The binder covered a stretch of beta sheet and an adjoining helix on its target, a DUF4258 domain-containing protein from Bdellovibrionota. This surface offered tyrosines and aliphatic side chains to pack against, interspersed with charged and polar groups. The 63-residue minibinder met it mainly with its second and third helices. All structures and binding effects described here were computed, not observed in an experiment.

Target sequence: MKRREYTVDLTVNDIKITKVIVDPHYEEKHSASIDDELILNLVKFLDGNLFEADAVKEPYSYYVTEEISLDERRYKLVWLLEDDQIYIGVINAYRS

Starting binder: MDYKMTKKERKVFEENKERFLKMMASGEPDLIGFVNHMVNYILGQGLSMDFFKFAMRVILALN

Computed backbone of the complex, before any changes:
């Protein structure tokens, strides 16, 4: 499975983030309601915020962000940061 | 703090724990792929976010 990369300009956990990498595995289990455009909009909700990791296994810190409101719907985002890197990795997303 | 698992949650937890340990014993572990598997196997089955967070934290901390 090839991961897709997108250029962004966000600040998350005081890190200037310039790239979002989307893992295509979410496509295997989702309806047409979740796509990369939606995922990128969910990631933009992280901008300007500080998060505590829900789990850590070097070199990754894993996060779950719930109750993201977009278009009158709620979403959950499962994402990661890698030590000393300036990208956000998106593992999966769910409509609540 | 202890998370109290249901019978179903215990089964799913043990299955994911075994999968993690086998993956870590391989020559080239794939941590991101494993977490995605947990997402699908836990949240994709409609199990709770609290259980997922507990399982993720505990299992990834194993050596």
């Amino acid at each position: 499975m090839k991961r897709r990369e997108y250029t962004v300009d966000l600040t998350v956990n005081d890190i200037k983030i310039t790239k979002v990498i989307v893992d295509p595995h979410y496509e295997e289990k989702h309806s047409a309601s979740i796509d990369d455009e939606l995922i990128l909009n969910l990631v933009k909700f992280l901008d300007g915020n500080l998060f505590e990791a829900d789990a850590v296994k070097e070199p990754y810190s894993y996060y779950v962000t719930e109750e993201i409101s977009l278009d009158e719907r709620r979403y959950k985002l499962v994402w990661l940061l890698e030590d000393d890197q300036i990208y956000i990795g998106v593992i999966n997303a769910y409509r609540s | 703090m202890d998370y109290k698992m249901t019978k179903k949650e215990r089964k799913v937890f043990e299955e994911n724990k075994e999968r993690f340990l086998k993956m870590m014993a391989s020559g080239e572990p794939d941590l991101i792929g494993f977490v995605n598997h947990m997402v699908n196997y836990i949240l994709g089955q409609g199990l709770s976010m609290d259980f997922f967070k507990f399982a993720m934290r505990v299992i990834l901390a194993l050596n």

Each mutant was made from the parent sequence, meaning the best design up to that point, and compared with it.

## Mutant 1: L31D and V35L

Both mutations fell in helix 2, where L31 rested against target K57 and Y60, and V35 against target Y62 and I91. The pair was predicted to destabilize the complex severely. No reliable binding pose emerged. Placing a charge in a packing site may have been costly, but the bulkier L35 could also have contributed.

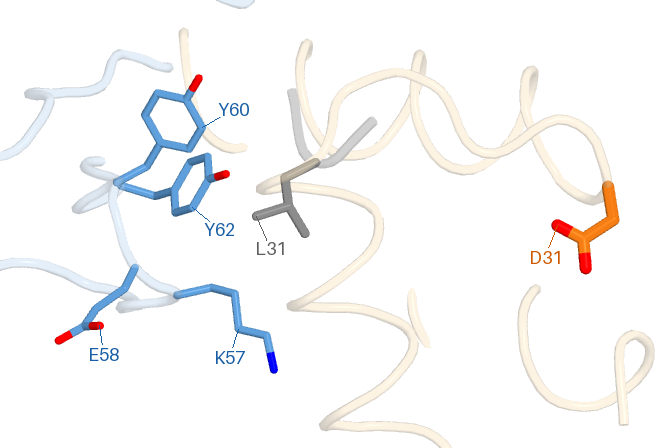
L31D overlaid on the parent's pose near target K57, Y60 and Y62, with the old side chain gray, the new one orange and target residues blue. The close-ups each come from a single predicted structure, whose polar contacts are dashed; the description keeps to bonds found in a majority of the models.

## Mutant 2: L31V

Here the leucine lying against target K57 and Y60 changed alone, to valine. The prediction was a much less stable complex, with no dependable placement of the binder. Valine is hydrophobic but shorter and branched nearer the backbone, so reach and shape probably mattered here.

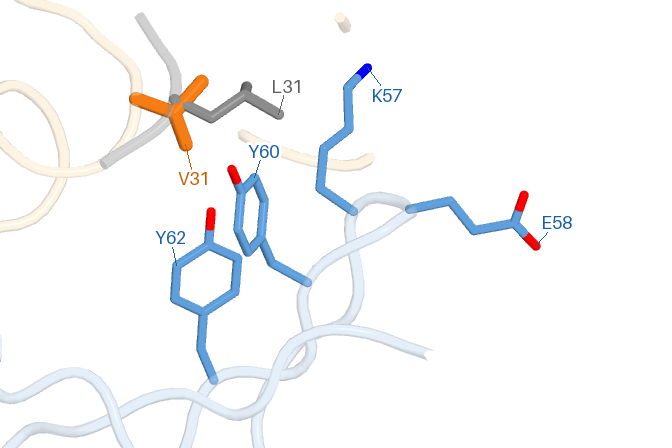
L31V beside target K57, E58, Y60 and Y62.

## Mutant 3: V39M and F52E

V39 in helix 2 touched target V78, N92 and Y94, with a backbone hydrogen bond to the tyrosine, while F52 in helix 3 met target V64. Replacing both was predicted to destabilize the complex greatly and left the pose uncertain. Glutamate seems a poor partner for valine, though its effect could not be separated from the methionine's.

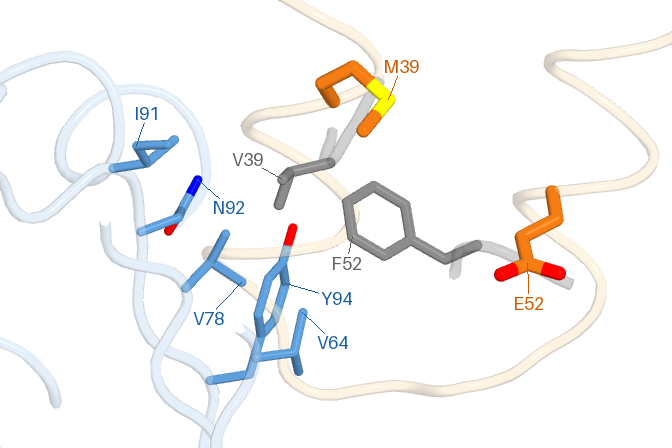
V39M and F52E overlaid on the parent's pose, with target V64, V78, N92 and Y94.

## Mutant 4: N40D

In helix 2, N40 formed a hydrogen bond with target N92. Swapping its amide for a carboxylate was predicted to stabilize the complex, and N40D entered the parent sequence.

D40 leaned on target H25 and hydrogen-bonded to it, and binder N36 gained a hydrogen bond to the backbone of target I91. Binder V39 and M56 lost contact with target V78 and D54, respectively. A small, negatively charged acceptor plausibly suited the target helix bearing H25 and K29.

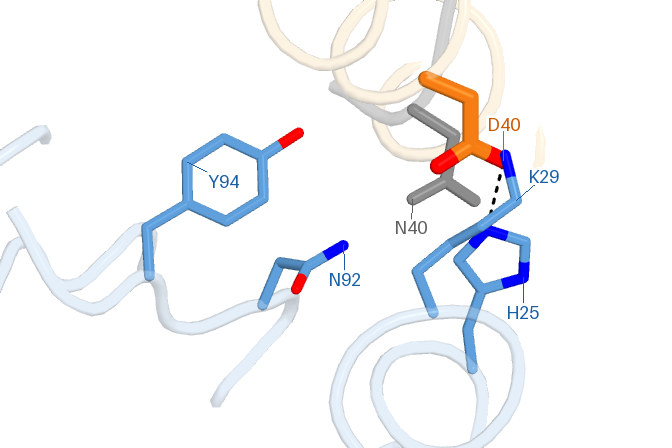
N40D among target H25, K29, N92 and Y94.

## Mutant 5: D30E

D30 sat in a binder loop and made no lasting contact with the target. Lengthening it by one methylene was predicted to be strongly destabilizing, and no convincing pose remained. The contacts did not explain this, although aspartates just ahead of a helix often help cap it.

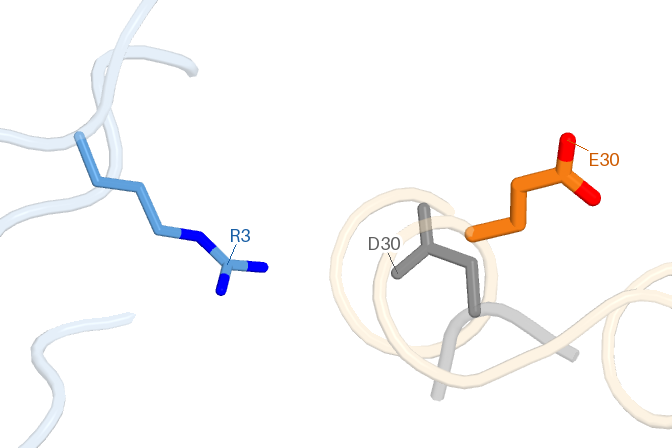
D30E with target R3.

## Mutant 6: H37R

H37, on helix 2, had no regular partner on the target. Arginine there was predicted to destabilize the complex sharply. The binder could not be placed reliably, and the contacts offered no reason why.

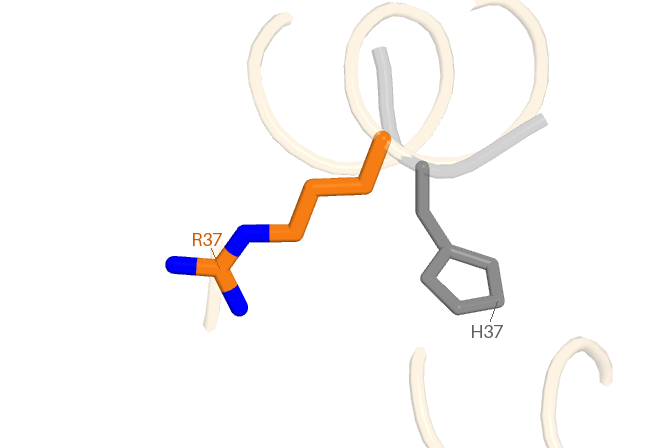
H37R, with no target residue near enough to draw.

## Mutant 7: L31M and R57F

L31 lay against target K57 and Y60, while binder R57 in helix 3 only grazed target D54 and A55. Together, the mutations gave a large predicted loss of complex stability.

M31 kept target K57 but lost Y60, and binder I32 also left Y60, meeting target D23 instead. F57 stayed at the margin. Poorer coverage of the tyrosine, loss of arginine's charge, or both could have been responsible.

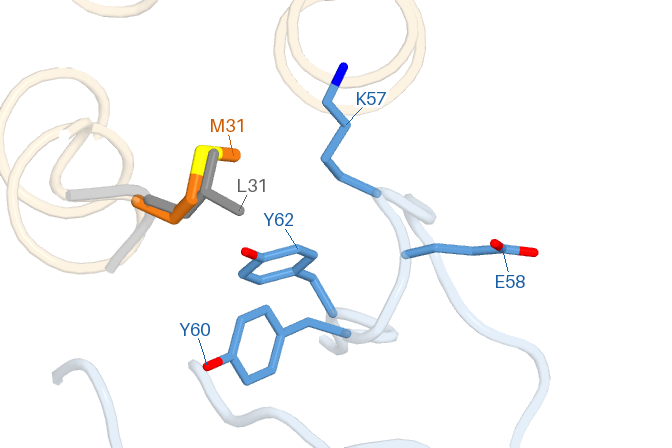
L31M near target K57, Y60 and Y62.

## Mutant 8: N36Y

N36 in helix 2 nestled against target H25 and I91, hydrogen-bonding to N92 and the I91 backbone. With tyrosine in its place, the modelled complex was heavily destabilized and had no trustworthy pose. The large ring probably could not reproduce the bonds of a compact amide.

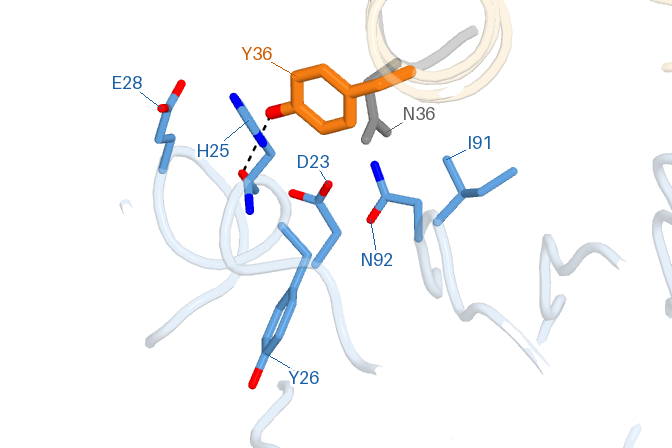
N36Y surrounded by target D23, H25, I91 and N92.

## Mutant 9: L62V

L62, in the binder's terminal loop, made a backbone hydrogen bond with target K57. Valine was predicted to destabilize the complex. The bond survived, so the contacts left this loss unexplained.

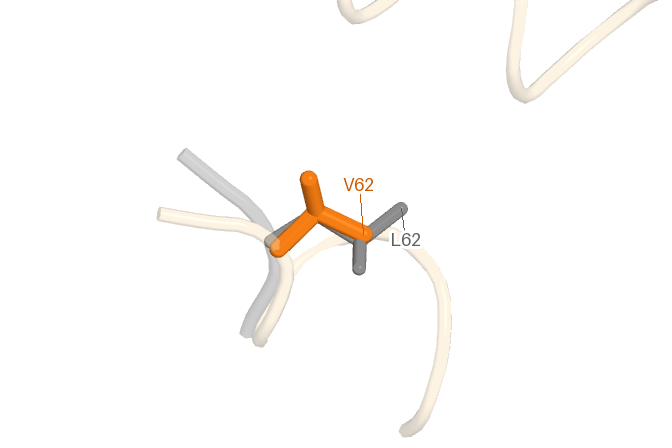
L62V, with no target residue in drawing range.

## Mutant 10: D40Y

Binder D40 touched target H25 and shared a hydrogen bond with it. Changing it to tyrosine was predicted to destabilize the complex severely, leaving the binding geometry unresolved. Alongside the asparagine result, this suggested a preference for a small polar side chain, ideally acidic.

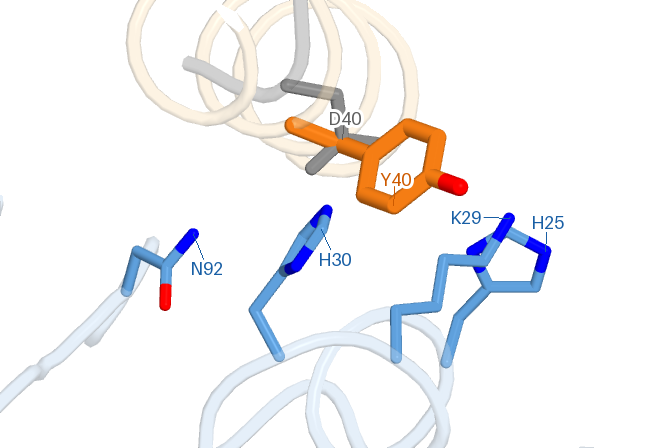
D40Y near target H25, K29, H30 and N92.

## Mutant 11: K4D and F20Y

K4 occupied a binder loop with no persistent target contact, and F20 in helix 1 just brushed target K57. This combination was predicted to stabilize the complex greatly, and both mutations were carried forward.

The added hydroxyl let Y20 hydrogen-bond to target K57, while D4 still had no steady partner. Binder D40 gained hydrogen bonds to target N92 and Y94, although binder V39 lost its packing with N92 and binder D50 came near the similarly charged target E66. The Y20 bond is an appealing explanation, but neither mutation was tried alone.

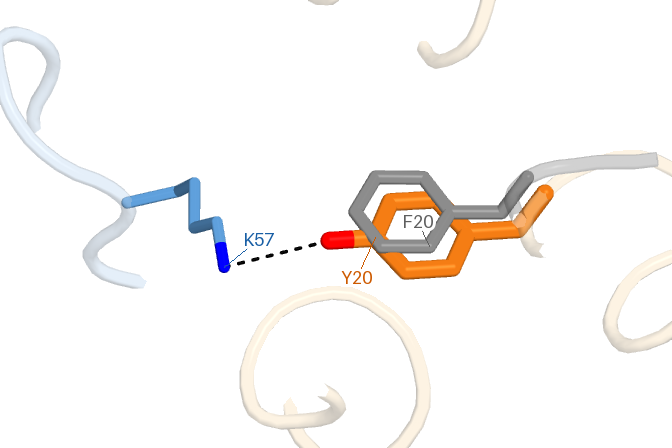
F20Y next to target K57.

## Mutant 12: H37R

H37 still lacked a consistent target contact when the arginine swap recurred in the updated parent sequence. Predicted stability was essentially unchanged, and the mutation was not kept. R37 found no lasting partner either. The contrast with mutant 6 suggested that its effect depended on the surrounding sequence.

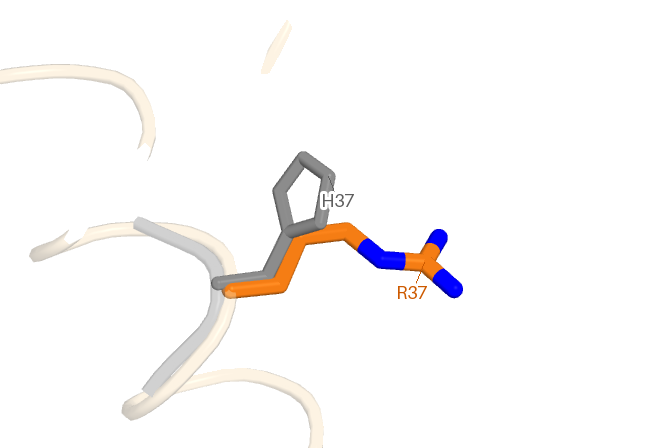
H37R, with no target residue close enough to show.

## Mutant 13: L31V and L60A

Two binder leucines flanked target K57: L31 also touched target Y60, and L60 in helix 3 also touched target Y62. Shortening both was predicted to destabilize the complex substantially.

V31 only skimmed target K57 and Y62, A60 scarcely reached target V56 and K57, and binder M56 lost target D54. The smaller side chains probably left this patch underfilled. Since L31V had already fared badly alone, the cost of L60A remained unknown.

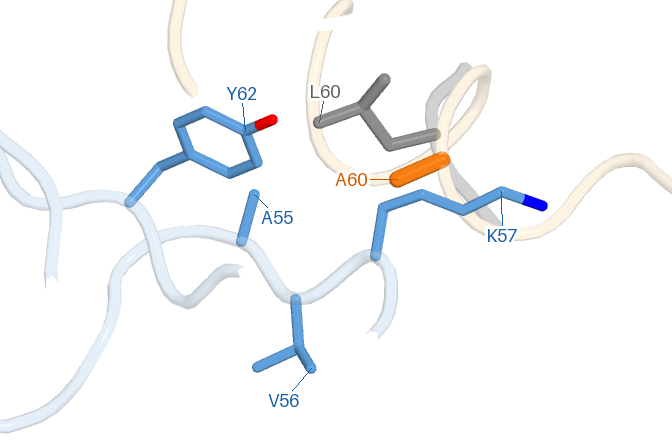
L60A beside target A55, V56, K57 and Y62.

## Mutant 14: L31Q and K53W

L31 covered target K57 and Y60, while K53 in helix 3 lay across target D54 and V64 and formed a salt bridge with E66. The double mutant was computed to be far less stable in complex, with no credible pose. Making position 31 polar and removing the charge needed for the bridge were both plausible causes.

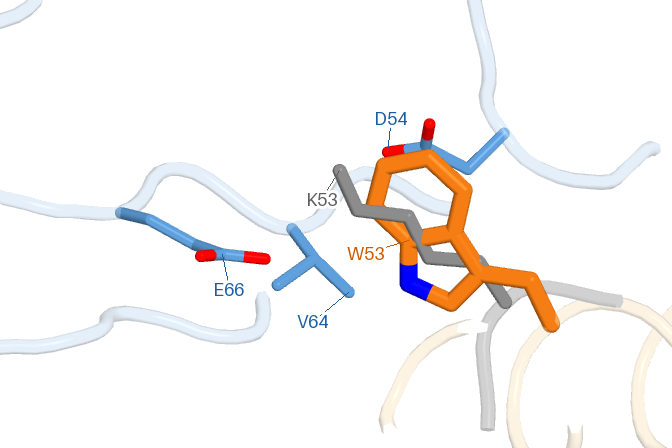
K53W with target D54, V64 and E66.

## Mutant 15: R57K

Binder R57 made only glancing contact with target D54 and A55. Lysine was predicted to leave the complex about as stable as before, and the parent sequence stayed in place. The same light contacts persisted, suggesting that either positive side chain could serve.

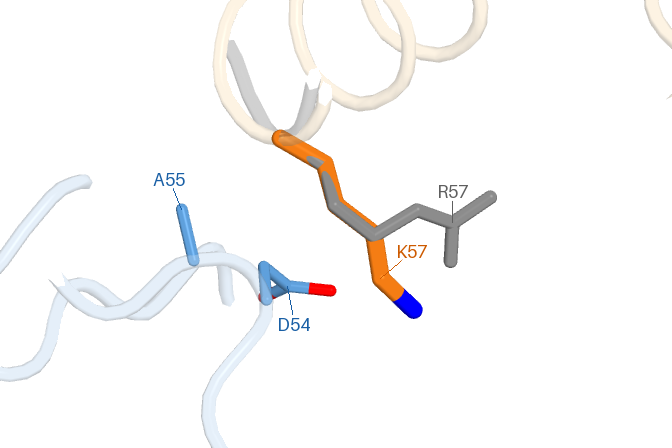
R57K near target D54 and A55.

## Mutant 16: I32P

I32, near the start of helix 2, sat against target Y60 and L80. Proline was predicted to stabilize the complex and joined the parent sequence.

P32 retained both contacts, and binder D40 now also packed against target K29. Proline disrupts the middle of a helix but often suits its first turn, where it may have stiffened the backbone while still presenting a nonpolar surface.

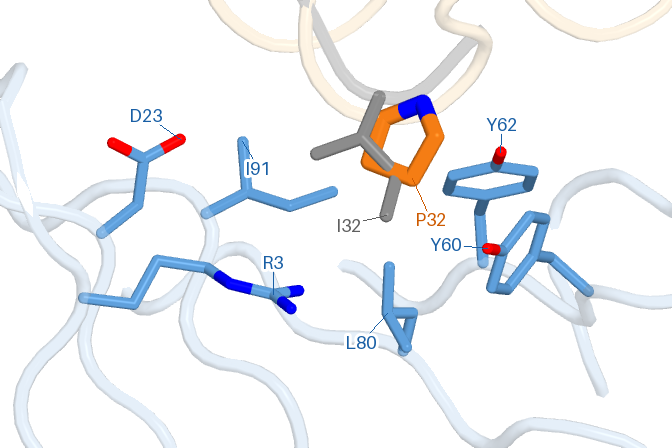
I32P among target D23, Y60, Y62, L80 and I91.

## Mutant 17: R57M

Methionine replaced the binder arginine at the fringe of target D54 and A55. This was predicted to destabilize the complex strongly, and it was not retained.

M57 remained peripheral. Binder K53 and L60 lost packing with target D54 and K57, respectively, while binder V39 regained target V78 and N92. Given that lysine was tolerated, a positive charge near target D54 probably mattered more than the light contact implied.

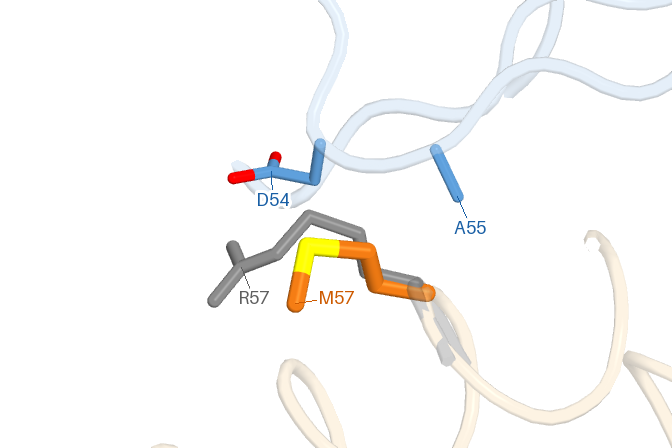
R57M beside target D54 and A55.

## The resulting design

The best design combined K4D, F20Y, I32P and N40D, and was predicted to form a far more stable complex than the starting binder, with a confidently modelled interface.

Final binder: MDYDMTKKERKVFEENKERYLKMMASGEPDLPGFVNHMVDYILGQGLSMDFFKFAMRVILALN

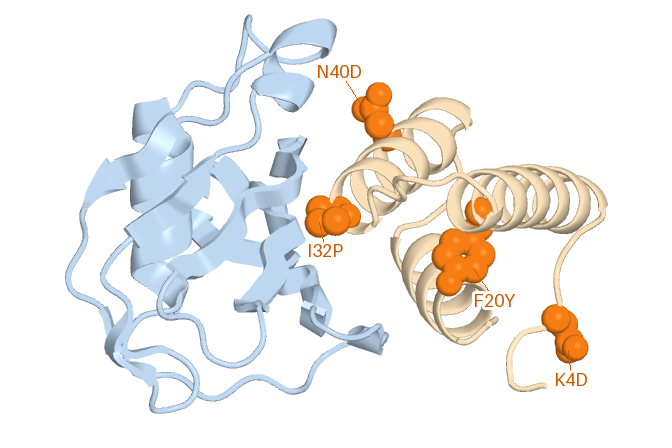
The whole final complex, with the target pale blue, the binder pale orange and side chains that differ from the start as orange spheres.

Against this target, the predictions favored nonpolar coverage of the sheet. In helix 2, L31, P32 and V35 covered the patch formed by target K57, Y60, Y62, L80 and I91, while V39 and L43 met target Y94. In helix 3, M49 and F52 lay on target V64, and M56 and L60 on target Y62.

Around that packing, the favored design placed specific polar partners: a compact amide at 36 for target I91 and N92, an aspartate at 40 that ended in a salt bridge with target K29, and a lysine at 53 for target E66. Target K57 was held by hydrogen bonds from binder Y20, which arrived together with D4, and by backbone hydrogen bonds involving binder L60 and L62.

The predictions also favored keeping aspartate at binder position 30, a positive charge at 57 and leucine at 62. They argued against large aromatic rings at 36 or 40, and against replacing L31: every mutant that changed it was predicted to be far less stable in complex, though only valine was tried alone.